The target is an endonuclease from Candidatus Marinimicrobia, and the binder is a nanobody.

Target sequence: MRDFQFMFTVYIIQSEEGYVYVGQTNDMDRRLREHNSGHSCWTKRGNNWVLLYQENYETRVGAVRRERYFKTGIGRKWIYEVVLKYGS

Starting nanobody, with residues numbered sequentially along the chain: QVQLVESGGGLVQAGGSLRLSCAASRSISSLNAVGWYRQAPGKQRELVADIYKRGGTNYADSVKGRFTIARDNAKNTAYLQMNSLKPEDTAVYYCNAVQRGRIATMLWGQGTQVTVSS

Here is the predicted structure of the unmutated complex.
Amino acid sequence: MRDFQFMFTVYIIQSEEGYVYVGQTNDMDRRLREHNSGHSCWTKRGNNWVLLYQENYETRVGAVRRERYFKTGIGRKWIYEVVLKYGS
Amino acid sequence: QVQLVESGGGLVQAGGSLRLSCAASRSISSLNAVGWYRQAPGKQRELVADIYKRGGTNYADSVKGRFTIARDNAKNTAYLQMNSLKPEDTAVYYCNAVQRGRIATMLWGQGTQVTVSS
């Protein structure tokens, strides 16, 4: 019941080449498969995308604000410091 | 799973100070980041301050020079020292942290109320 209230996911994925993408979806499994099948314009350049981080939001407004934050200079520093670390 | 418990909130007059604590149920040094967010009634939750595992800090513009974040790895606790408090600082303050794993995840405490009266 409580999980149903989190309808929007802000996520961070990384390709094997090191490309990083921040996105938003209501179905993370489907979206990751789309990235890995080349059906997304921004991520078709990368291969073998792996989910590194996700946050769930009850409102679209909250998710959009967080996605926007991750695309700022401070947000990119946060991703680098907190999420990206060669994955091991 | 790491649990976070906030304390130190309360009622204070404008210009006053409070020190919030966030106790972690296991080693805080294993967390990639620890931080504080706040949410006032009818508003979206906003970042106040965070501190990275490597020691870097980041503050919201509205609190720079007044608030200080620190962590004490020996006590598994993060602190937010809040000085020169304003009525606009009134909110529920949430400790949060990012736990390491194959997929990093954000963890939240239950919040502590801070009320600044004019």

Every structure and every outcome described here is computed by a structure prediction model; no assay has tested any of this binding.

Problem: The first round makes two changes to the starting nanobody, p.Asp50Val/Ala104Gln. Asp50, in CDR2, only grazes the target's Trp78. Ala104, in CDR3, pairs backbone to backbone with the target's Leu52 and rests against its Tyr53. What happens when an acid becomes a small nonpolar residue while a tiny side chain becomes a longer, polar one?

Solution: The double variant is predicted to bind more weakly, so the starting design remains the running best. The model offers no dependable placement for the new side chains, so there are no new contacts to compare. Valine gives up aspartate's charge and glutamine adds bulk beside Tyr53; either could plausibly hurt, but the round cannot separate them.

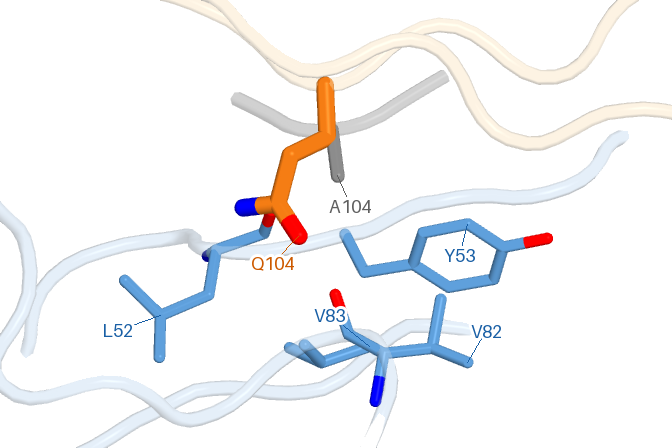
The binder's p.Ala104Gln change, with the old side chain in gray, the new one in orange and the target's Leu52, Tyr53, Val82 and Val83 in blue. Throughout, dashed lines are the polar contacts of just the one model drawn; the discussion ignores those that don't recur across predictions.

Problem: Asn58 sits in CDR2, at the margin of the interface, where it lightly touches the target's Tyr69 and Ile74. The next change is p.Asn58Tyr, which swaps a small polar side chain for a large aromatic one. Does the extra surface matter here?

Solution: Hardly at all. Predicted affinity stays about the same, and the running best is kept. The new tyrosine has no reliable modelled position, so its contacts cannot be described. Since the asparagine was doing little to begin with, this may simply be a spot with little influence on binding.

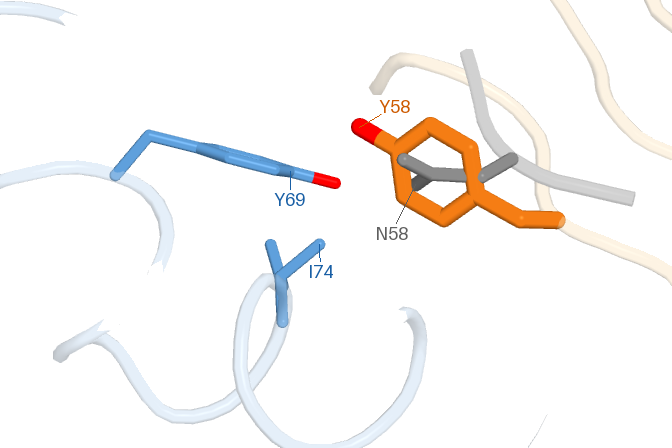
The binder's p.Asn58Tyr change near the target's Tyr69 and Ile74.

Problem: Tyr52, also in CDR2, is far busier. It lies against the target's Lys77, Trp78, Glu81 and Val82, a mix of charged, aromatic and aliphatic neighbours. The change is p.Tyr52Ile, which keeps a nonpolar side chain but removes the aromatic ring and the hydroxyl. Is greasiness enough?

Solution: Not according to the model: the isoleucine variant is a poorer predicted binder, and the starting design is still the running best. No trustworthy pose shows where isoleucine would go. A likely reason is that it offers less surface than tyrosine, and no aromatic ring, to such varied neighbours.

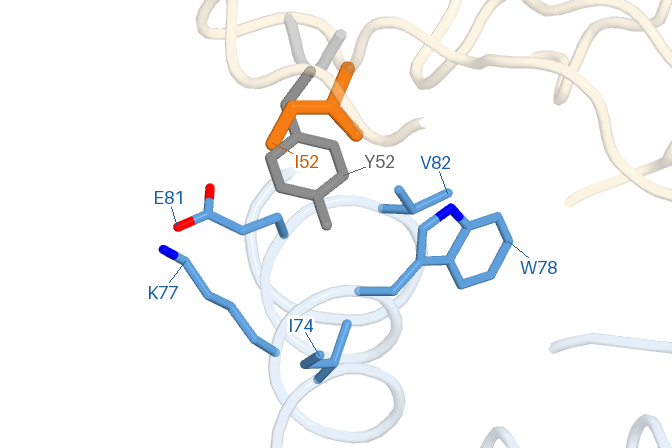
The binder's p.Tyr52Ile change near the target's Ile74, Lys77, Trp78, Glu81 and Val82.

Problem: This round pairs a change in CDR1 with one in CDR2, p.Asn32Leu/Arg54Gly. The side chain of Asn32 hydrogen-bonds to the backbone of the target's Val82 and also touches that residue. Arg54 forms a salt bridge with the target's Glu81, but it also lies against Lys85, which carries the same positive charge. The pair trades a hydrogen bond and a salt bridge for a nonpolar side chain and no side chain at all.

Solution: Predicted affinity increases by a large margin, and the double variant becomes the running best. Leu32 now nestles against the target's Val82, Tyr86 and Gly87, while Gly54 just brushes Tyr86. In CDR3, Val98 reaches Tyr53, Ile103 reaches Gln54, and Ala104 adds a backbone hydrogen bond with Gln54; Tyr52 loses Lys77 and Met106 loses Trp78. Better nonpolar contact at 32 and relief from Lys85's like charge at 54 are both plausible contributors, but their shares are unknown.

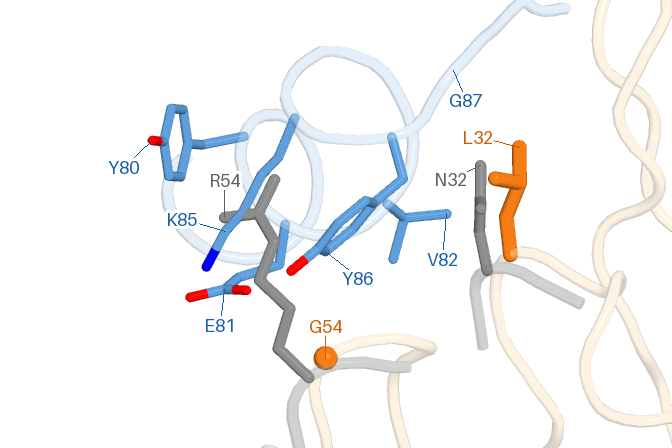
The binder's p.Asn32Leu/Arg54Gly changes near the target's Tyr80, Glu81, Val82, Lys85, Tyr86 and Gly87.

Problem: Position 52 comes up again in the new background, where Tyr52 touches the target's Trp78, Glu81 and Val82. This time the change is p.Tyr52Leu. Can a different aliphatic side chain stand in for the aromatic one?

Solution: Leucine also makes a poorer predicted binder, so tyrosine stays in the running best. Here the model does show the new contacts: Leu52 keeps Glu81 and Val82 but no longer meets Trp78. Losing an aromatic partner for that tryptophan is a reasonable explanation.

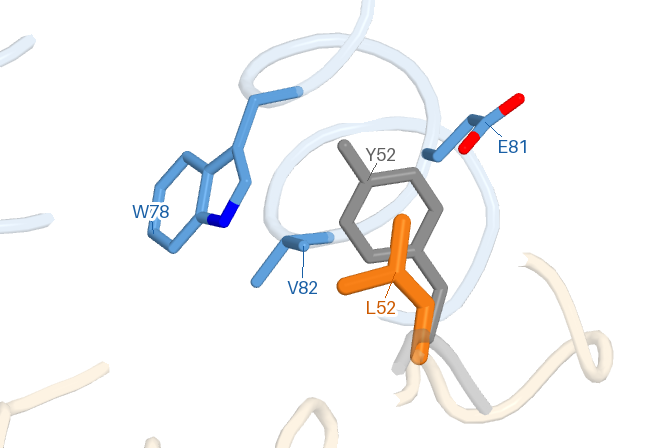
The binder's p.Tyr52Leu change near the target's Trp78, Glu81 and Val82.

Problem: Gly54 has no side chain and merely skims the target's Tyr86. The change p.Gly54Met puts a long, flexible, nonpolar side chain there. Is this a gap worth filling?

Solution: The methionine variant is predicted to bind much more weakly, and the running best keeps its glycine. Met54 does settle against Tyr86, and Met106 regains Trp78, yet Leu32 loses its contact with Gly87. The added bulk may disturb the neighbouring fit by more than its own contact repays.

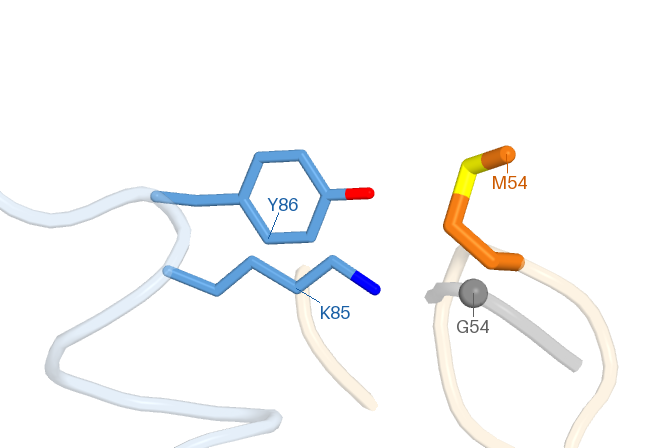
The binder's p.Gly54Met change near the target's Lys85 and Tyr86.

Problem: Two nonpolar residues are exchanged for nonpolar relatives in p.Leu32Met/Ile103Leu. Leu32 in CDR1 touches the target's Val82, Tyr86 and Gly87; Ile103 in CDR3 touches Leu51, Tyr53 and Gln54. Does the exact shape matter if the chemistry is nearly unchanged?

Solution: Predicted affinity decreases, and the running best stands. Met32 holds Val82 and Tyr86 but drops Gly87, while Leu103 gains Leu52 and drops Gln54. Arg100 picks up hydrogen bonds to the backbone of Val83 and Gly87, and Met106 touches Trp78. Against that, Ala33 loses Val82, Asp50 loses its hydrogen bond to Trp78, and Val98 loses Tyr53. Side-chain shape seems to matter, though the round does not show at which position.

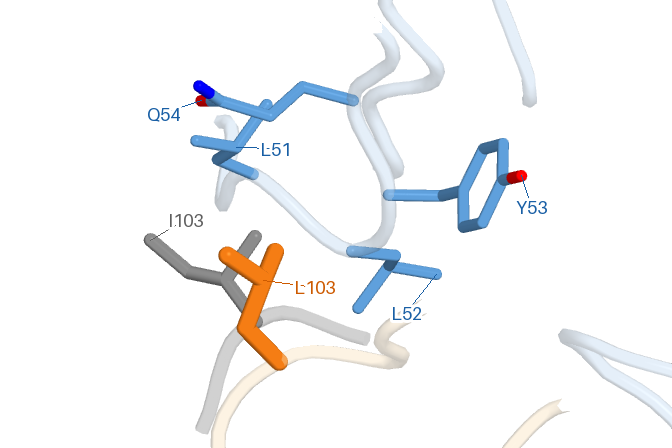
The binder's p.Ile103Leu change near the target's Leu51, Leu52, Tyr53 and Gln54.

Problem: Position 32 is now changed alone. Leu32 still covers the target's Val82, Tyr86 and Gly87, and p.Leu32Val shortens it slightly while keeping it nonpolar. How much does that small trim cost?

Solution: A great deal, by the model's reckoning: the valine variant is a far poorer predicted binder, and leucine remains in the running best. Val32 still touches Val82 and Tyr86 but not Gly87. Nearby, Ala33 loses Val82, Val98 loses Tyr53 and Ile103 loses Gln54. The smaller side chain probably fills this nonpolar site less well.

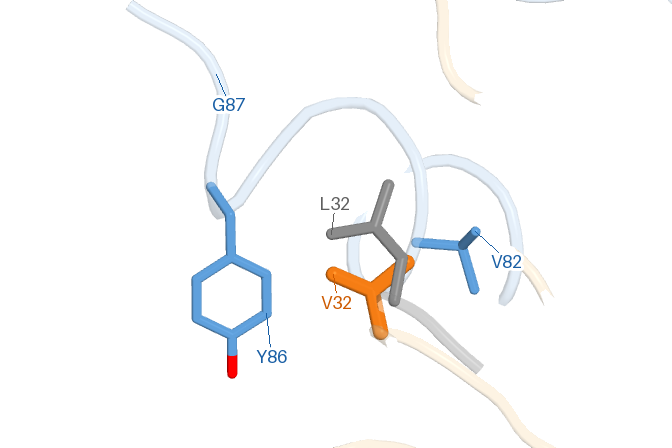
The binder's p.Leu32Val change near the target's Val82, Tyr86 and Gly87.

Problem: In CDR3, Ile103 lies against the target's Leu51, Tyr53 and Gln54. The change p.Ile103Pro replaces a branched, flexible side chain with a compact ring that also stiffens the binder's backbone. Is this a place for proline?

Solution: It appears so. The proline variant is predicted to bind more tightly and becomes the running best. Pro103 keeps all three contacts and adds Leu52. One extra neighbour is thin evidence for a cause, but a rigid, nonpolar residue may suit this stretch.

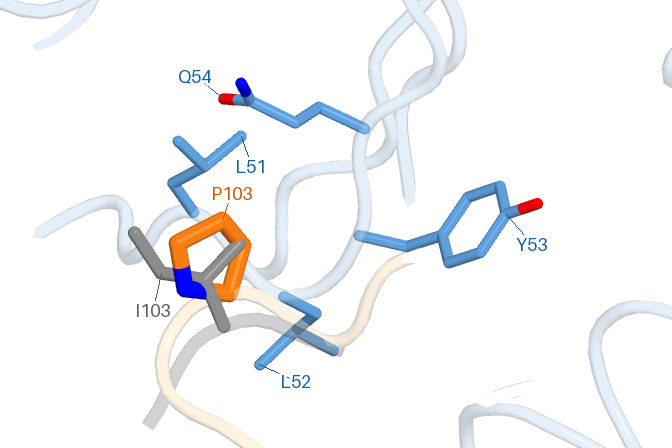
The binder's p.Ile103Pro change near the target's Leu51, Leu52, Tyr53 and Gln54.

Problem: Pro103 now touches the target's Leu51, Leu52, Tyr53 and Gln54. The next change, p.Pro103Asn, puts a polar amide in its place. Could polarity help beside Gln54?

Solution: The asparagine variant is predicted to bind much more weakly, leaving proline in the running best. Its pose is too uncertain to say what Asn103 touches. Most of the surroundings are nonpolar or aromatic, so a polar side chain is probably a poor match.

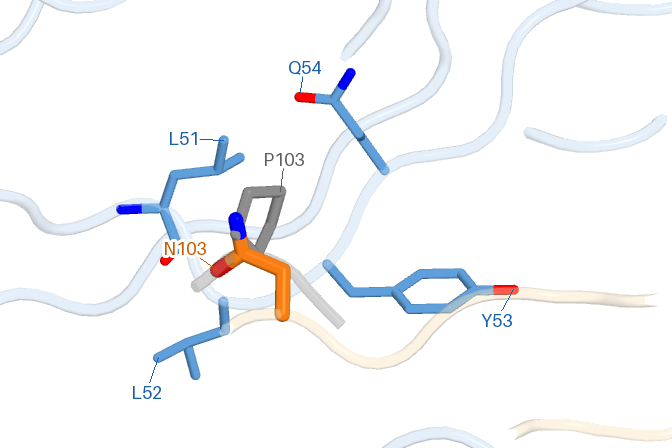
The binder's p.Pro103Asn change near the target's Leu51, Leu52, Tyr53 and Gln54.

Problem: Gly54 in CDR2 still does no more than skim the target's Tyr86. The change p.Gly54Trp installs the largest natural side chain, flat and aromatic. Might it find a use among the neighbours?

Solution: It finds contacts, but not a better prediction: the tryptophan variant is a poorer predicted binder, and the running best is unchanged. Trp54 rests against Glu81, Lys85 and Tyr86. As with methionine, added contact does not pay here, perhaps because the site has little room for bulk.

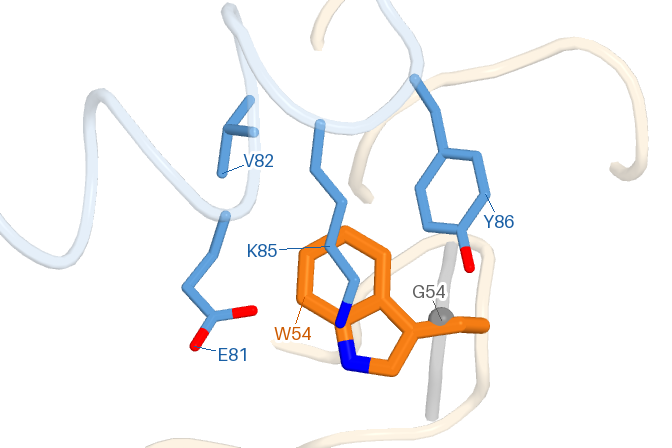
The binder's p.Gly54Trp change near the target's Glu81, Val82, Lys85 and Tyr86.

Problem: Tyr52 continues to cover the target's Trp78, Glu81 and Val82. With p.Tyr52Asp, the large aromatic residue becomes a small, negatively charged one. How does an acid fare in this spot?

Solution: Predicted affinity decreases, and the running best retains tyrosine. Asp52 loses the packing and instead sits close to Glu81, which is also negative. Like charges repel, and the lost nonpolar contact probably adds to the cost.

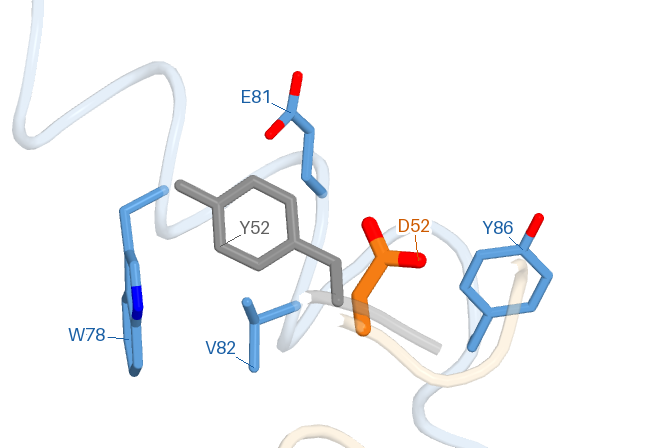
The binder's p.Tyr52Asp change near the target's Trp78, Glu81, Val82 and Tyr86.

Problem: Two tyrosines arrive together in p.Gly54Tyr/Arg100Tyr. Gly54 grazes the target's Tyr86, while the side chain of Arg100, in CDR3, hydrogen-bonds to the backbone of that same target residue. Can tyrosines serve at both places?

Solution: The pair is predicted to bind much more weakly than the running best, which is retained. Tyr54 packs against Tyr86 and hydrogen-bonds to it through its own backbone, but Tyr100 holds no lasting contact with the target. Arg102 gains Leu52, and Leu32 loses Gly87. The missing arginine hydrogen bond and the bulk at 54 could each be to blame; the round cannot divide it between them.

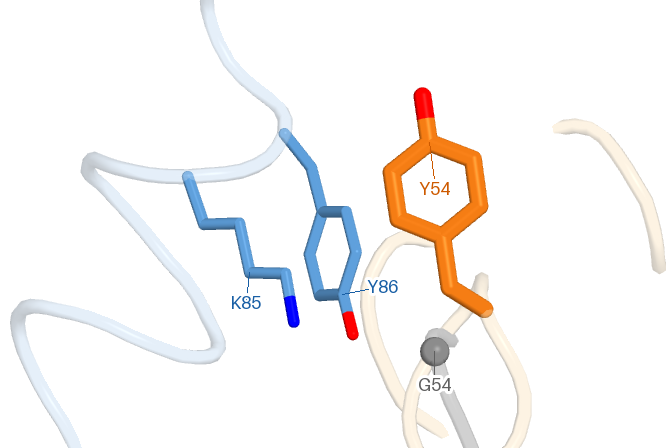
The binder's p.Gly54Tyr change near the target's Lys85 and Tyr86.

Problem: Asp50, in CDR2, makes only marginal contact with the target's Trp78 in the running best. The change p.Asp50Glu keeps the negative charge and lengthens the side chain by one carbon. Does that small extension matter?

Solution: Yes, in the model's view. The glutamate variant is a better predicted binder and becomes the running best. Glu50 now hydrogen-bonds to Trp78, although Pro103 gives up its contact with Leu52. The extra reach is the likely reason for the gain.

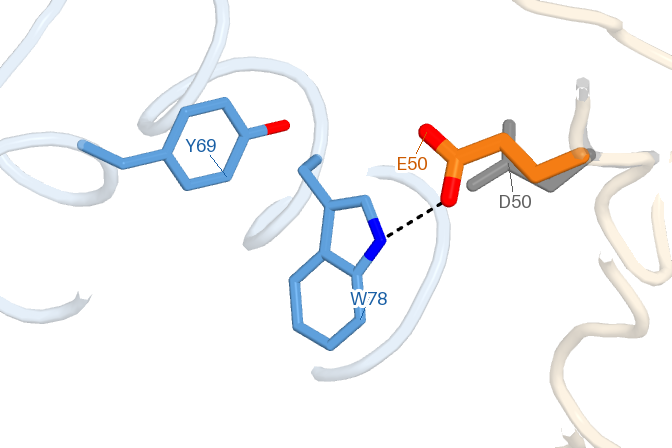
The binder's p.Asp50Glu change near the target's Tyr69 and Trp78.

Problem: Val98, in CDR3, sits among the target's Tyr53, Trp78 and Val82. The change is p.Val98Pro, another proline in the same loop that already carries one at 103. Does this position take to it too?

Solution: Here proline is predicted to bind more weakly, and valine stays in the running best. Pro98 keeps Trp78 and Val82 but loses Tyr53. The surroundings shift as well: Glu50 exchanges its hydrogen bond to Trp78 for one to Tyr69, Gln44 swaps its hydrogen bond to Arg65 for contact with Val61, Tyr37 gains a hydrogen bond to Arg66, and Ala33 loses Val82. Proline's rigidity may be unwelcome at this point in the loop.

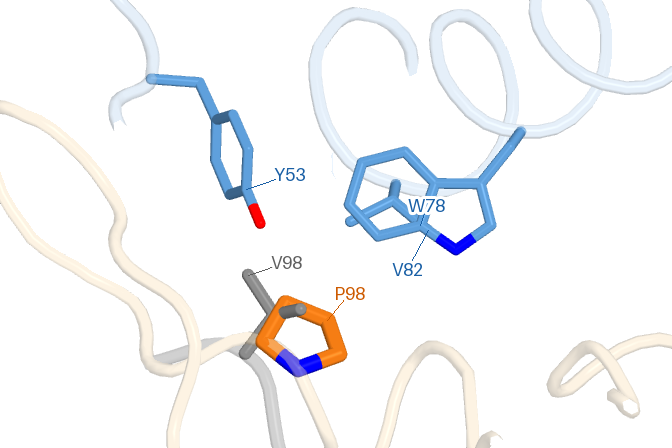
The binder's p.Val98Pro change near the target's Tyr53, Trp78 and Val82.

Problem: Back at position 103, Pro103 touches the target's Leu51, Tyr53 and Gln54. The change p.Pro103Thr brings in a side chain of similar size with a hydroxyl. Could it keep the packing and add a hydrogen bond?

Solution: It does both, and still comes out as a poorer predicted binder, so proline remains in the running best. Thr103 keeps all three neighbours and its side chain hydrogen-bonds to the backbone of Leu51, while Arg100 loses its hydrogen bond to the backbone of Ser88. That loss, or threonine's greater polarity and flexibility, may outweigh the gain.

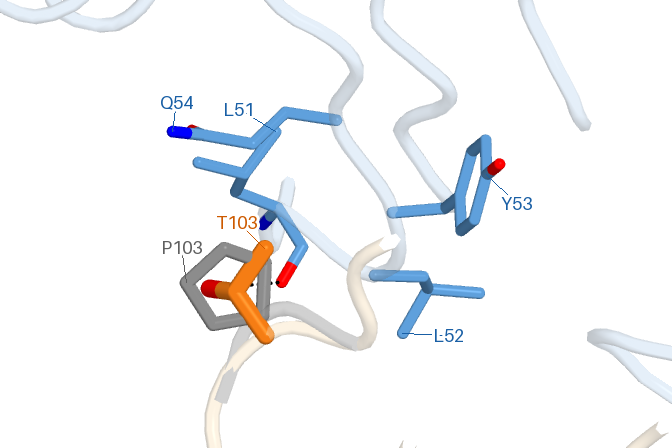
The binder's p.Pro103Thr change near the target's Leu51, Leu52, Tyr53 and Gln54.

Problem: Thr57, towards the end of CDR2, has no lasting contact with the target. The change p.Thr57Ile makes it more nonpolar. Can a residue outside the contact area shift the outcome?

Solution: Barely, if at all: predicted affinity is about the same, and the running best is not replaced. Ile57 does not settle against the target either. Pro103 regains Leu52, but this brings no clear benefit.

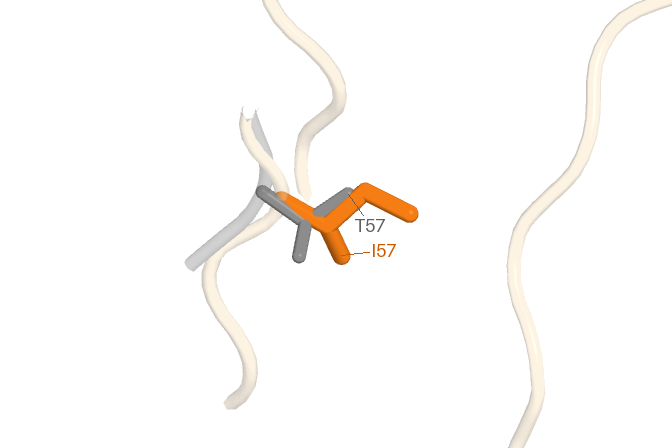
The binder's p.Thr57Ile change, with no target residue close enough to be drawn.

The overall best is therefore the design carrying p.Asn32Leu/Asp50Glu/Arg54Gly/Ile103Pro. It is predicted to bind far more tightly than the starting nanobody, though the model is only moderately confident in its interface.

Final nanobody sequence: QVQLVESGGGLVQAGGSLRLSCAASRSISSLLAVGWYRQAPGKQRELVAEIYKGGGTNYADSVKGRFTIARDNAKNTAYLQMNSLKPEDTAVYYCNAVQRGRPATMLWGQGTQVTVSS

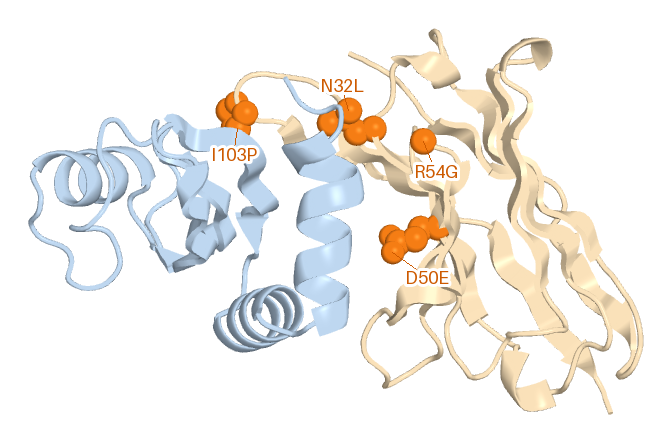
The whole final complex, with the target in pale blue, the binder in pale orange and the side chains that differ from the start as orange spheres.

What does this target want from a binder? The predictions favor nonpolar and aromatic side chains fitted closely around Trp78, Val82, Tyr86 and the strand from Leu51 to Gln54, with a few well-placed polar contacts.

At position 52, they favor tyrosine: isoleucine, leucine and aspartate all do worse, and an acid there also faces Glu81. At 32, leucine looks well sized for Val82, Tyr86 and Gly87. Valine alone costs a great deal; methionine was tried only alongside another change, and leucine itself arrived together with glycine at 54.

At 54, the advice is to stay small. Methionine and tryptophan each gain contacts yet lose predicted affinity, and tyrosine fares badly in a pair. Whether glycine beats the original arginine by itself remains untested.

At 103, proline is favored over isoleucine, asparagine and threonine, but that does not extend to 98, where valine is preferred. At 50, an acid long enough to reach Trp78 is favored, so glutamate over aspartate. Arginine at 100 and alanine at 104 are sensible to keep for their hydrogen bonds, though both were changed only in pairs. Positions 57 and 58 seem to matter little for the changes tried.

The broader lesson is to avoid judging a change by its contacts alone. Several variants here gain a neighbour or a hydrogen bond and are still predicted to bind more weakly, so fit with the surrounding residues deserves as much attention as any new contact.